Q: The target is a nuclear transport factor 2 family protein from Bacteroidota: MTTLKENVHTLNNLIISHDTLKAMELFYAHDVQMQENEDSPRQGKEACIEHEKMILDLFDLDYILIDQAINEAGNVVFSEWEMNFTNKETGKSSKRIQVSVQHWHEGLIESEKFYYNRSPKKM

The starting nanobody, numbered sequentially, is: QVQLVESGGGLVQAGGSLKVSCAASGRTFSSGFMAWFRQAPGKEREFVSGIHRSDRTFYADSVKGRFTISRDNTKNTVSLQMDSLKPEDTAVYYCAAINIDDLFDLTASEFDYWGQGTQVTVSS

Co-folded model of the target and the binder:
């Protein structure tokens, strides 16, 4: 029987190793809800994977895990990530710090919400 | 500097079609990434579709197969053909642009140039 800590360890390693598509395939529930800040939620594993494929087509993403807290009793995982986005065409990069809050059920992620500051450039 | 002007919005019944267009001025059109975003009441702007300067196209999963983005470099326009419209597609549609060198994400905050928006309303 795989514990929450063991699943999270496997998930972290996949993300750090640039295999976020496999991480989603293994750990997202079919009816997962993903939300970025207060944007409209993205519903369903297939939709989340297709969105990630689009992002990976345009950008290389590098992740560094800054800190993580696991509430085993509540099946909730808080992860602070540094993400580095590299534009594949230009080679230029930009960095973002974000927090992920995941609610797990029976070894799968039922929901994940990302919190981060957006840098408005149009002002 | 760069101006983007949307047109073509309106009211349409579910299952219908509508085309929105964006007229661009300035030099950045041919060297950039052009996109459509939409904003439903009470929601943040969300990416709908984009077109790269190489003519590669990108679609949010919710519109893939129903919407088609295209551009005409001779008219400096980008268009979004929207077929099989659903009430959930009701939103203000915004044309946006950015120089490709400055593009790092497909969130609204990454885009430098914006139009005023055109309302699309899909009735049931």
């Amino acid at each position: 029987m795989t514990t929450l800590k063991e699943n999270v360890h496997t998930l972290n390693n996949l993300i750090i190793s640039h295999d976020t598509l496999k991480a989603m395939e293994l750990f997202y529930a079919h009816d997962v809800q993903m939300q970025e800040n207060e944007d409209s939620p993205r519903q369903g594993k297939e939709a989340c994977i297709e969105h990630e494929k689009m992002i990976l087509d345009l950008f290389d993403l590098d992740y560094i895990l800054i800190d993580q807290a696991i509430n085993e009793a509540g099946n909730v995982v808080f992860s602070e990530w540094e993400m580095n986005f590299t534009n594949k065409e230009t080679g230029k990069s930009s960095k973002r710090i974000q927090v992920s809050v995941q609610h797990w059920h029976e070894g799968l992620i039922e929901s994940e919400k990302f919190y981060y500051n957006r840098s408005p450039k149009k002002m | 500097q760069v101006q983007l002007v949307e047109s073509g919005g309106g009211l349409v019944q579910a299952g219908g079609s509508l085309k929105v267009s964006c007229a661009a001025s300035g030099r950045t059109f041919s060297s950039g990434f052009m996109a459509w975003f939409r904003q439903a009441p009470g929601k943040e702007r969300e990416f709908v579709s984009g077109i790269h300067r190489s003519d590669r196209t990108f679609y949010a999963d919710s519109v893939k197969g129903r919407f088609t983005i295209s551009r005409d470099n001779t008219k400096n326009t980008v268009s979004l053909q929207m077929d099989s419209l659903k009430p959930e597609d009701t939103a203000v549609y915004y044309c946006a642009a950015i120089n490709i060198d400055d593009l790092f994400d497909l969130t609204a905050s990454e885009f430098d140039y914006w139009g005023q928006g055109t309302q699309v309303t899909v009735s049931s």

A: Every structure and binding outcome here is a prediction, with no measured affinity behind it.

Q: The binder's F58, in CDR2, lies against target M54, D57 and L58. Is F58Y predicted to strengthen or weaken binding?

A: Predicted to strengthen it, making this mutant the incumbent. Tyrosine keeps that packing and adds a hydrogen bond to D57, which probably explains the gain.

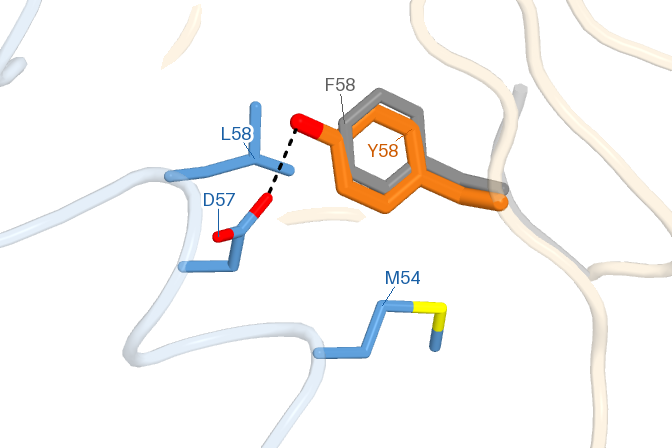
F58Y beside target M54, D57 and L58, with the old side chain gray, the new orange and target residues blue. Throughout, dashed lines are the polar contacts of just the one model drawn; the text counts only contacts that most of the models share.

Q: In CDR3, D101 packs and forms a salt bridge with target K92. Might D101T be expected to bind more poorly?

A: Yes, poorer binding is expected, so D101 stays. Threonine only grazes target T90 and K92, and losing the charge pairing is the likely cost.

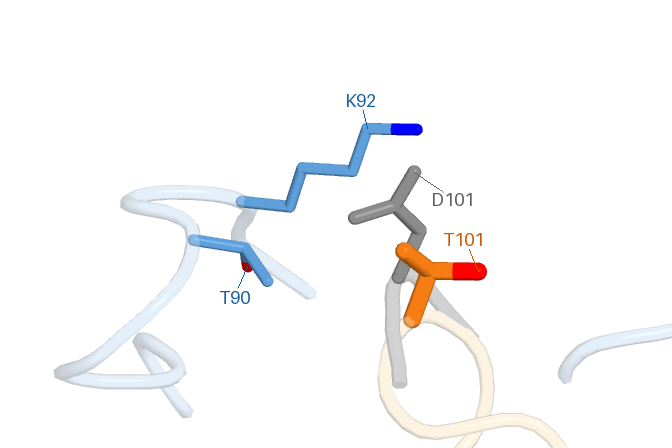
D101T with target T90 and K92.

Q: CDR2's H52 packs and hydrogen-bonds with target E89, while CDR3's I100 makes a backbone hydrogen bond to target N87. Is predicted binding preserved in H52Y+I100P?

A: Preserved and improved, so both carry forward. Tyrosine rests on target L58 and E89 and bonds to N87, while proline just brushes N87 and T90. The binder shifts, its S54 gaining a hydrogen bond to E89 as its R53 and R56 lose salt bridges. Neither change can be credited alone.

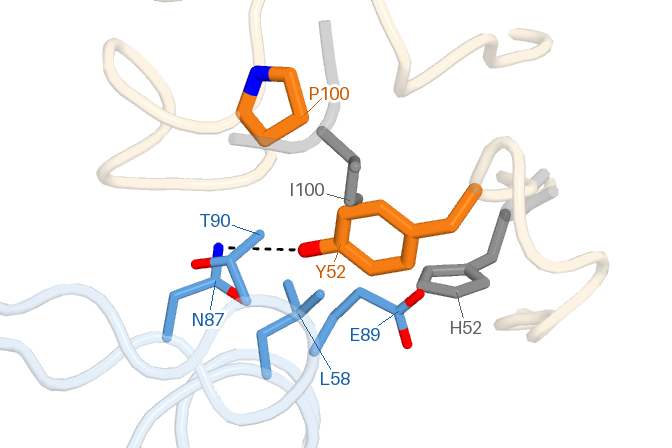
H52Y+I100P with target L58, N87, E89 and T90.

Q: CDR3's T107 makes only glancing contact with target D39, R42, H51 and R118. Is T107I a help, a hindrance or neither?

A: A predicted help, and it joins the incumbent. Isoleucine settles against target E36, its larger nonpolar side chain probably filling space that threonine leaves open.

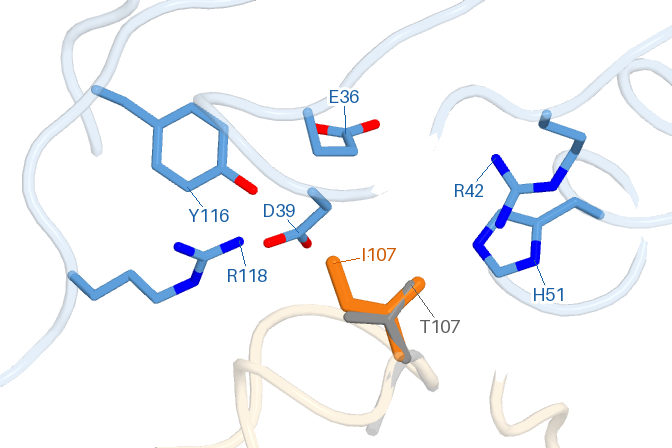
T107I with target E36, D39, R42, H51 and R118.

Q: CDR2's S54 hydrogen-bonds to target E89. After S54A, does the binder bind more or less avidly?

A: Less avidly, the prediction suggests, so serine stays. Alanine makes no lasting contact, the binder shifts, and its Y52 loses the bond to target N87. The hydroxyl may help hold this loop in position.

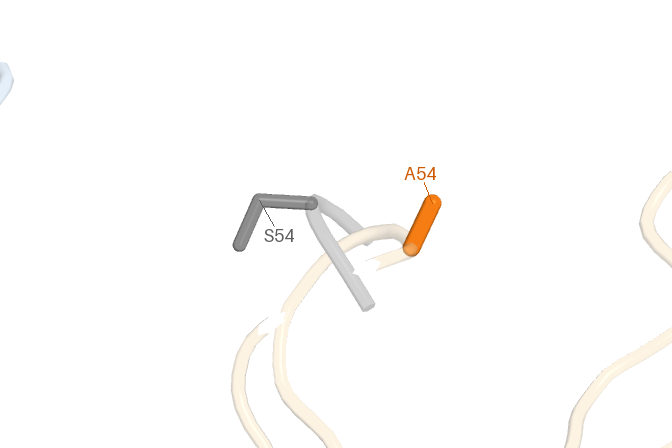
S54A, with the old binder laid onto the new pose and no target residue close enough to draw.

Q: CDR1's G32 has no steady target contact, while Y52 touches target L58, N87 and E89. Is G32L+Y52T predicted to strengthen or weaken binding?

A: Predicted to strengthen it, and both are kept. Threonine hydrogen-bonds to E89, which also gains a salt bridge from binder R53 and a backbone bond from S54. That polar cluster may be the benefit. Leucine still makes no steady contact, and its share is unknown.

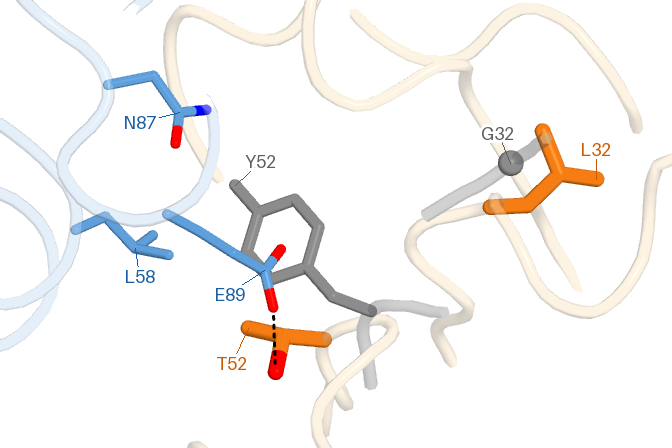
G32L+Y52T with target L58, N87 and E89.

Q: In CDR3, L103 rests on target F59, and L106 on target M54, I55 and L58. Might L103A+L106K be expected to bind more poorly?

A: Yes, far poorer binding is expected, and both leucines stay. No reliable bound arrangement emerges. Alanine removes nonpolar bulk and lysine brings charge to a greasy patch, so either or both could be responsible.

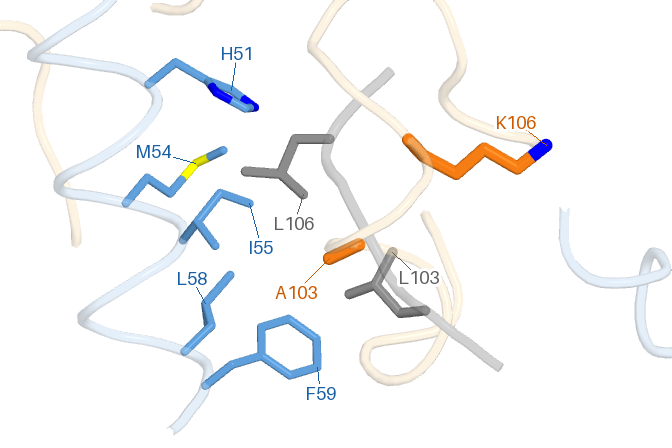
L103A+L106K with target M54, I55, L58 and F59.

Q: The binder's T52 bonds to target E89, and CDR3's F104 lies across target F85, S94 and R96. Is predicted binding preserved in T52I+F104I?

A: No, it's reduced, and the incumbent stands. I52 touches E89 but has no hydroxyl to bond with, while I104 reaches only F85. Losing the broad aromatic ring plausibly hurts, though the two effects can't be separated.

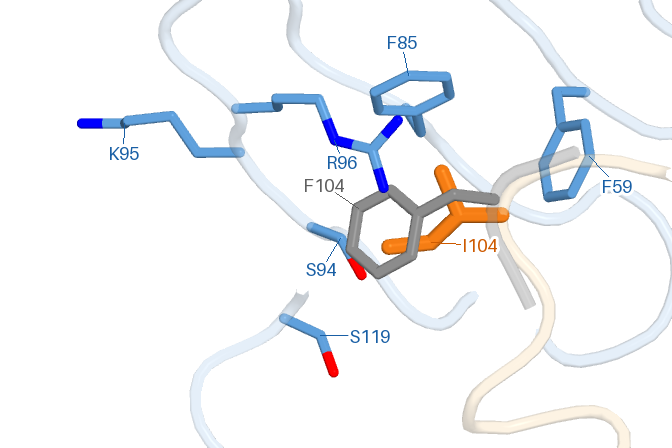
F104I with target F85, S94 and R96.

Q: CDR3's D105 hydrogen-bonds to target H51, close to the like-charged target E36. What is your verdict on D105E paired with T52A, at the threonine bonded to target E89?

A: Neither help nor hindrance in the prediction, so neither is adopted. Glutamate keeps the H51 bond and the nearby like charge, and packs against target E36, H51 and I55. Alanine hardly reaches E89. Either T52's bond is dispensable or the extra packing offsets its loss.

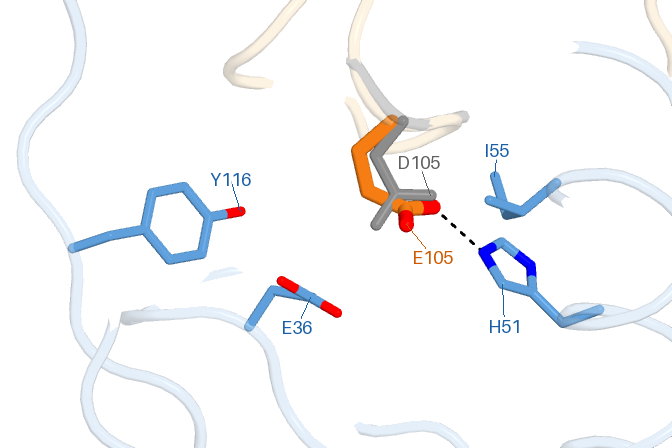
D105E with target E36, H51 and I55.

Q: CDR3's A108 hydrogen-bonds through its backbone to target D39. After A108H, is binding more or less avid?

A: Much less avid in the model, so alanine stays. Histidine contacts target E36, D39 and R42, bonding to R42, but the binder shifts, and its L103 leaves target F59 while F104 leaves S94. The ring seems too bulky for the incumbent's fit.

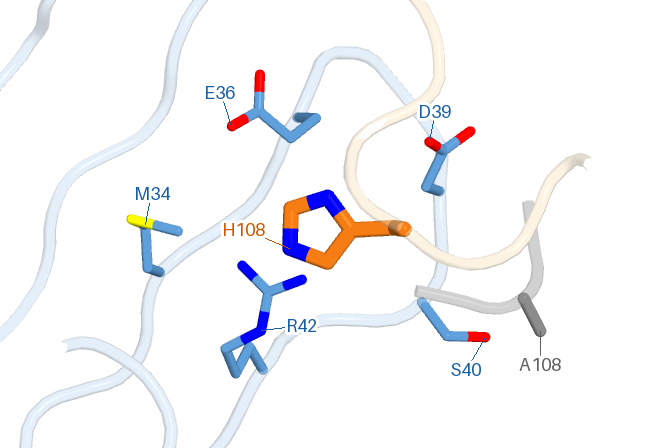
A108H with target E36, D39 and R42, the old binder laid onto the new pose.

Q: The binder's S54 bonds to target E89, and Y58 packs on target M54, D57 and L58, bonding to D57. Is S54T+Y58K predicted to strengthen or weaken binding?

A: Predicted to weaken it, so both are dropped. Threonine keeps the E89 bonds, though binder R53 loses its salt bridge there. Lysine forms a salt bridge with D57 but gives up M54. That charge pair may be a poor substitute for a ring, although S54T could also contribute.

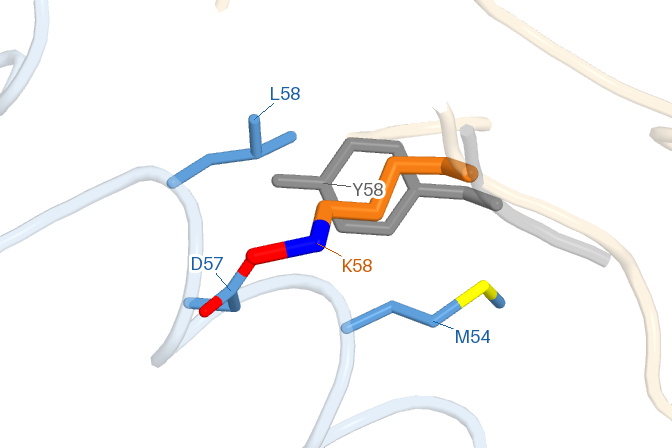
Y58K with target M54, D57 and L58.

Q: The binder's D105 bonds to target H51, and CDR3's S109 to target D39 and R118. Might D105A+S109Q be expected to bind more poorly?

A: Yes, much poorer binding is expected, and the incumbent holds. Alanine bonds to H51 only through the backbone. Glutamine touches D39 and bonds to target E38's backbone, but serine's bonds vanish, as does binder E110's salt bridge with target R96. Disruption of this polar network is a plausible cause, with the blame unassigned.

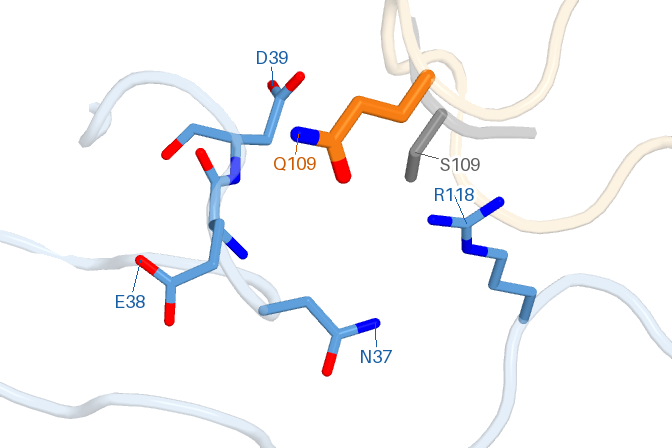
S109Q with target E38, D39 and R118.

Q: Is predicted binding preserved with D105M alone, replacing the aspartate that sits by target E36 and bonds to H51?

A: No, it's reduced, so aspartate remains. Methionine removes the like-charge pairing and packs on target F85, but loses the H51 bond. That bond, which glutamate retains, appears to outweigh the repulsion.

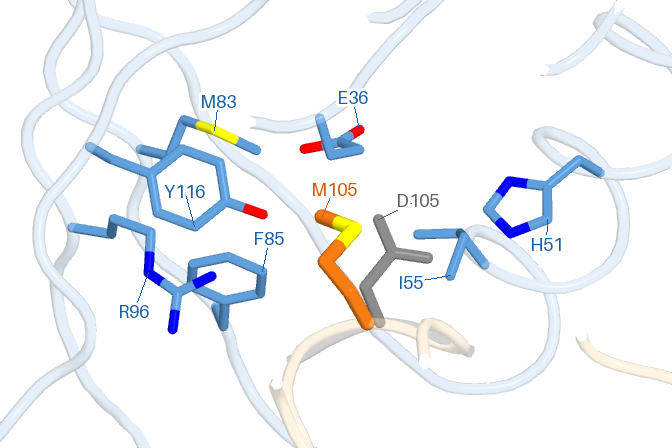
D105M with target E36, H51 and F85.

Q: CDR2's R56 forms a salt bridge with target D57. Is R56K a help, a hindrance or neither?

A: Neither, really, by the prediction, and arginine stays. Lysine makes the same bridge, so either positive side chain seems adequate.

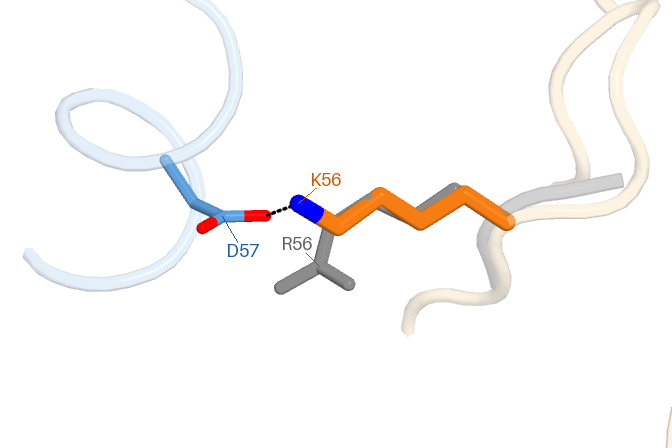
R56K with target D57.

Q: The binder's Y58 packs on target M54, D57 and L58 and bonds to D57, while I107 contacts target E36 and D39. After Y58F+I107T, is binding more or less avid?

A: Less avid, as modelled, so neither reversion is kept. Phenylalanine retains the packing without the hydrogen bond, and threonine only skims its neighbors. This agrees with the separate gains from F58Y and T107I.

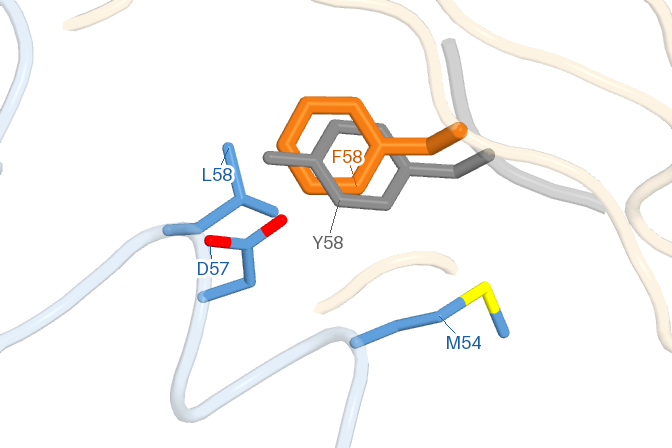
Y58F with target M54, D57 and L58.

Q: Which design is best overall?

A: The one carrying G32L+H52T+F58Y+I100P+T107I, predicted to bind far better than the start, with a confidently modelled interface: QVQLVESGGGLVQAGGSLKVSCAASGRTFSSLFMAWFRQAPGKEREFVSGITRSDRTYYADSVKGRFTISRDNTKNTVSLQMDSLKPEDTAVYYCAAINPDDLFDLIASEFDYWGQGTQVTVSS

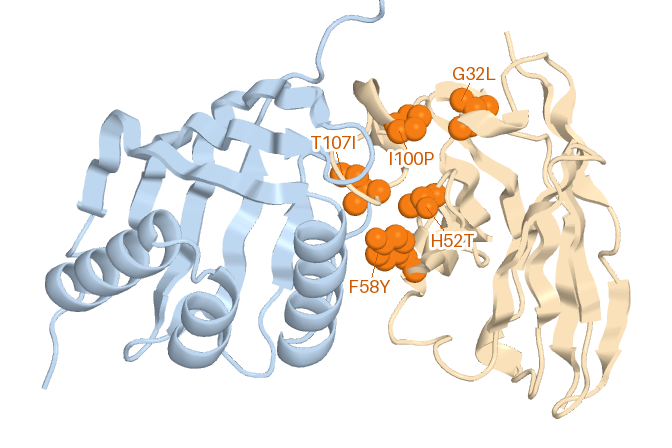
The final complex, target pale blue and binder pale orange, with side chains that differ from the start as orange spheres.

Q: What does this target want from a binder?

A: The predictions favor nonpolar cover for target M54, I55, L58 and F59, supplied by binder L103, L106 and Y58, whose hydroxyl also reaches target D57. They favor isoleucine at 107 against target E36 and, on evidence from a paired change, an aromatic at 104 over target F85.

Around that core, they favor serine at binder position 54, alongside T52 and R53, facing target E89; a positive charge at 56 for target D57; aspartate at 101 near target K92; and an acidic side chain at 105 bonding to target H51. Small residues at 108 and, less certainly, 109 suit the loop by target D39.

They argue against bulk at 108, removing the hydrogen-bonding groups at 54 or 105, and trading the nonpolar core for small or charged side chains.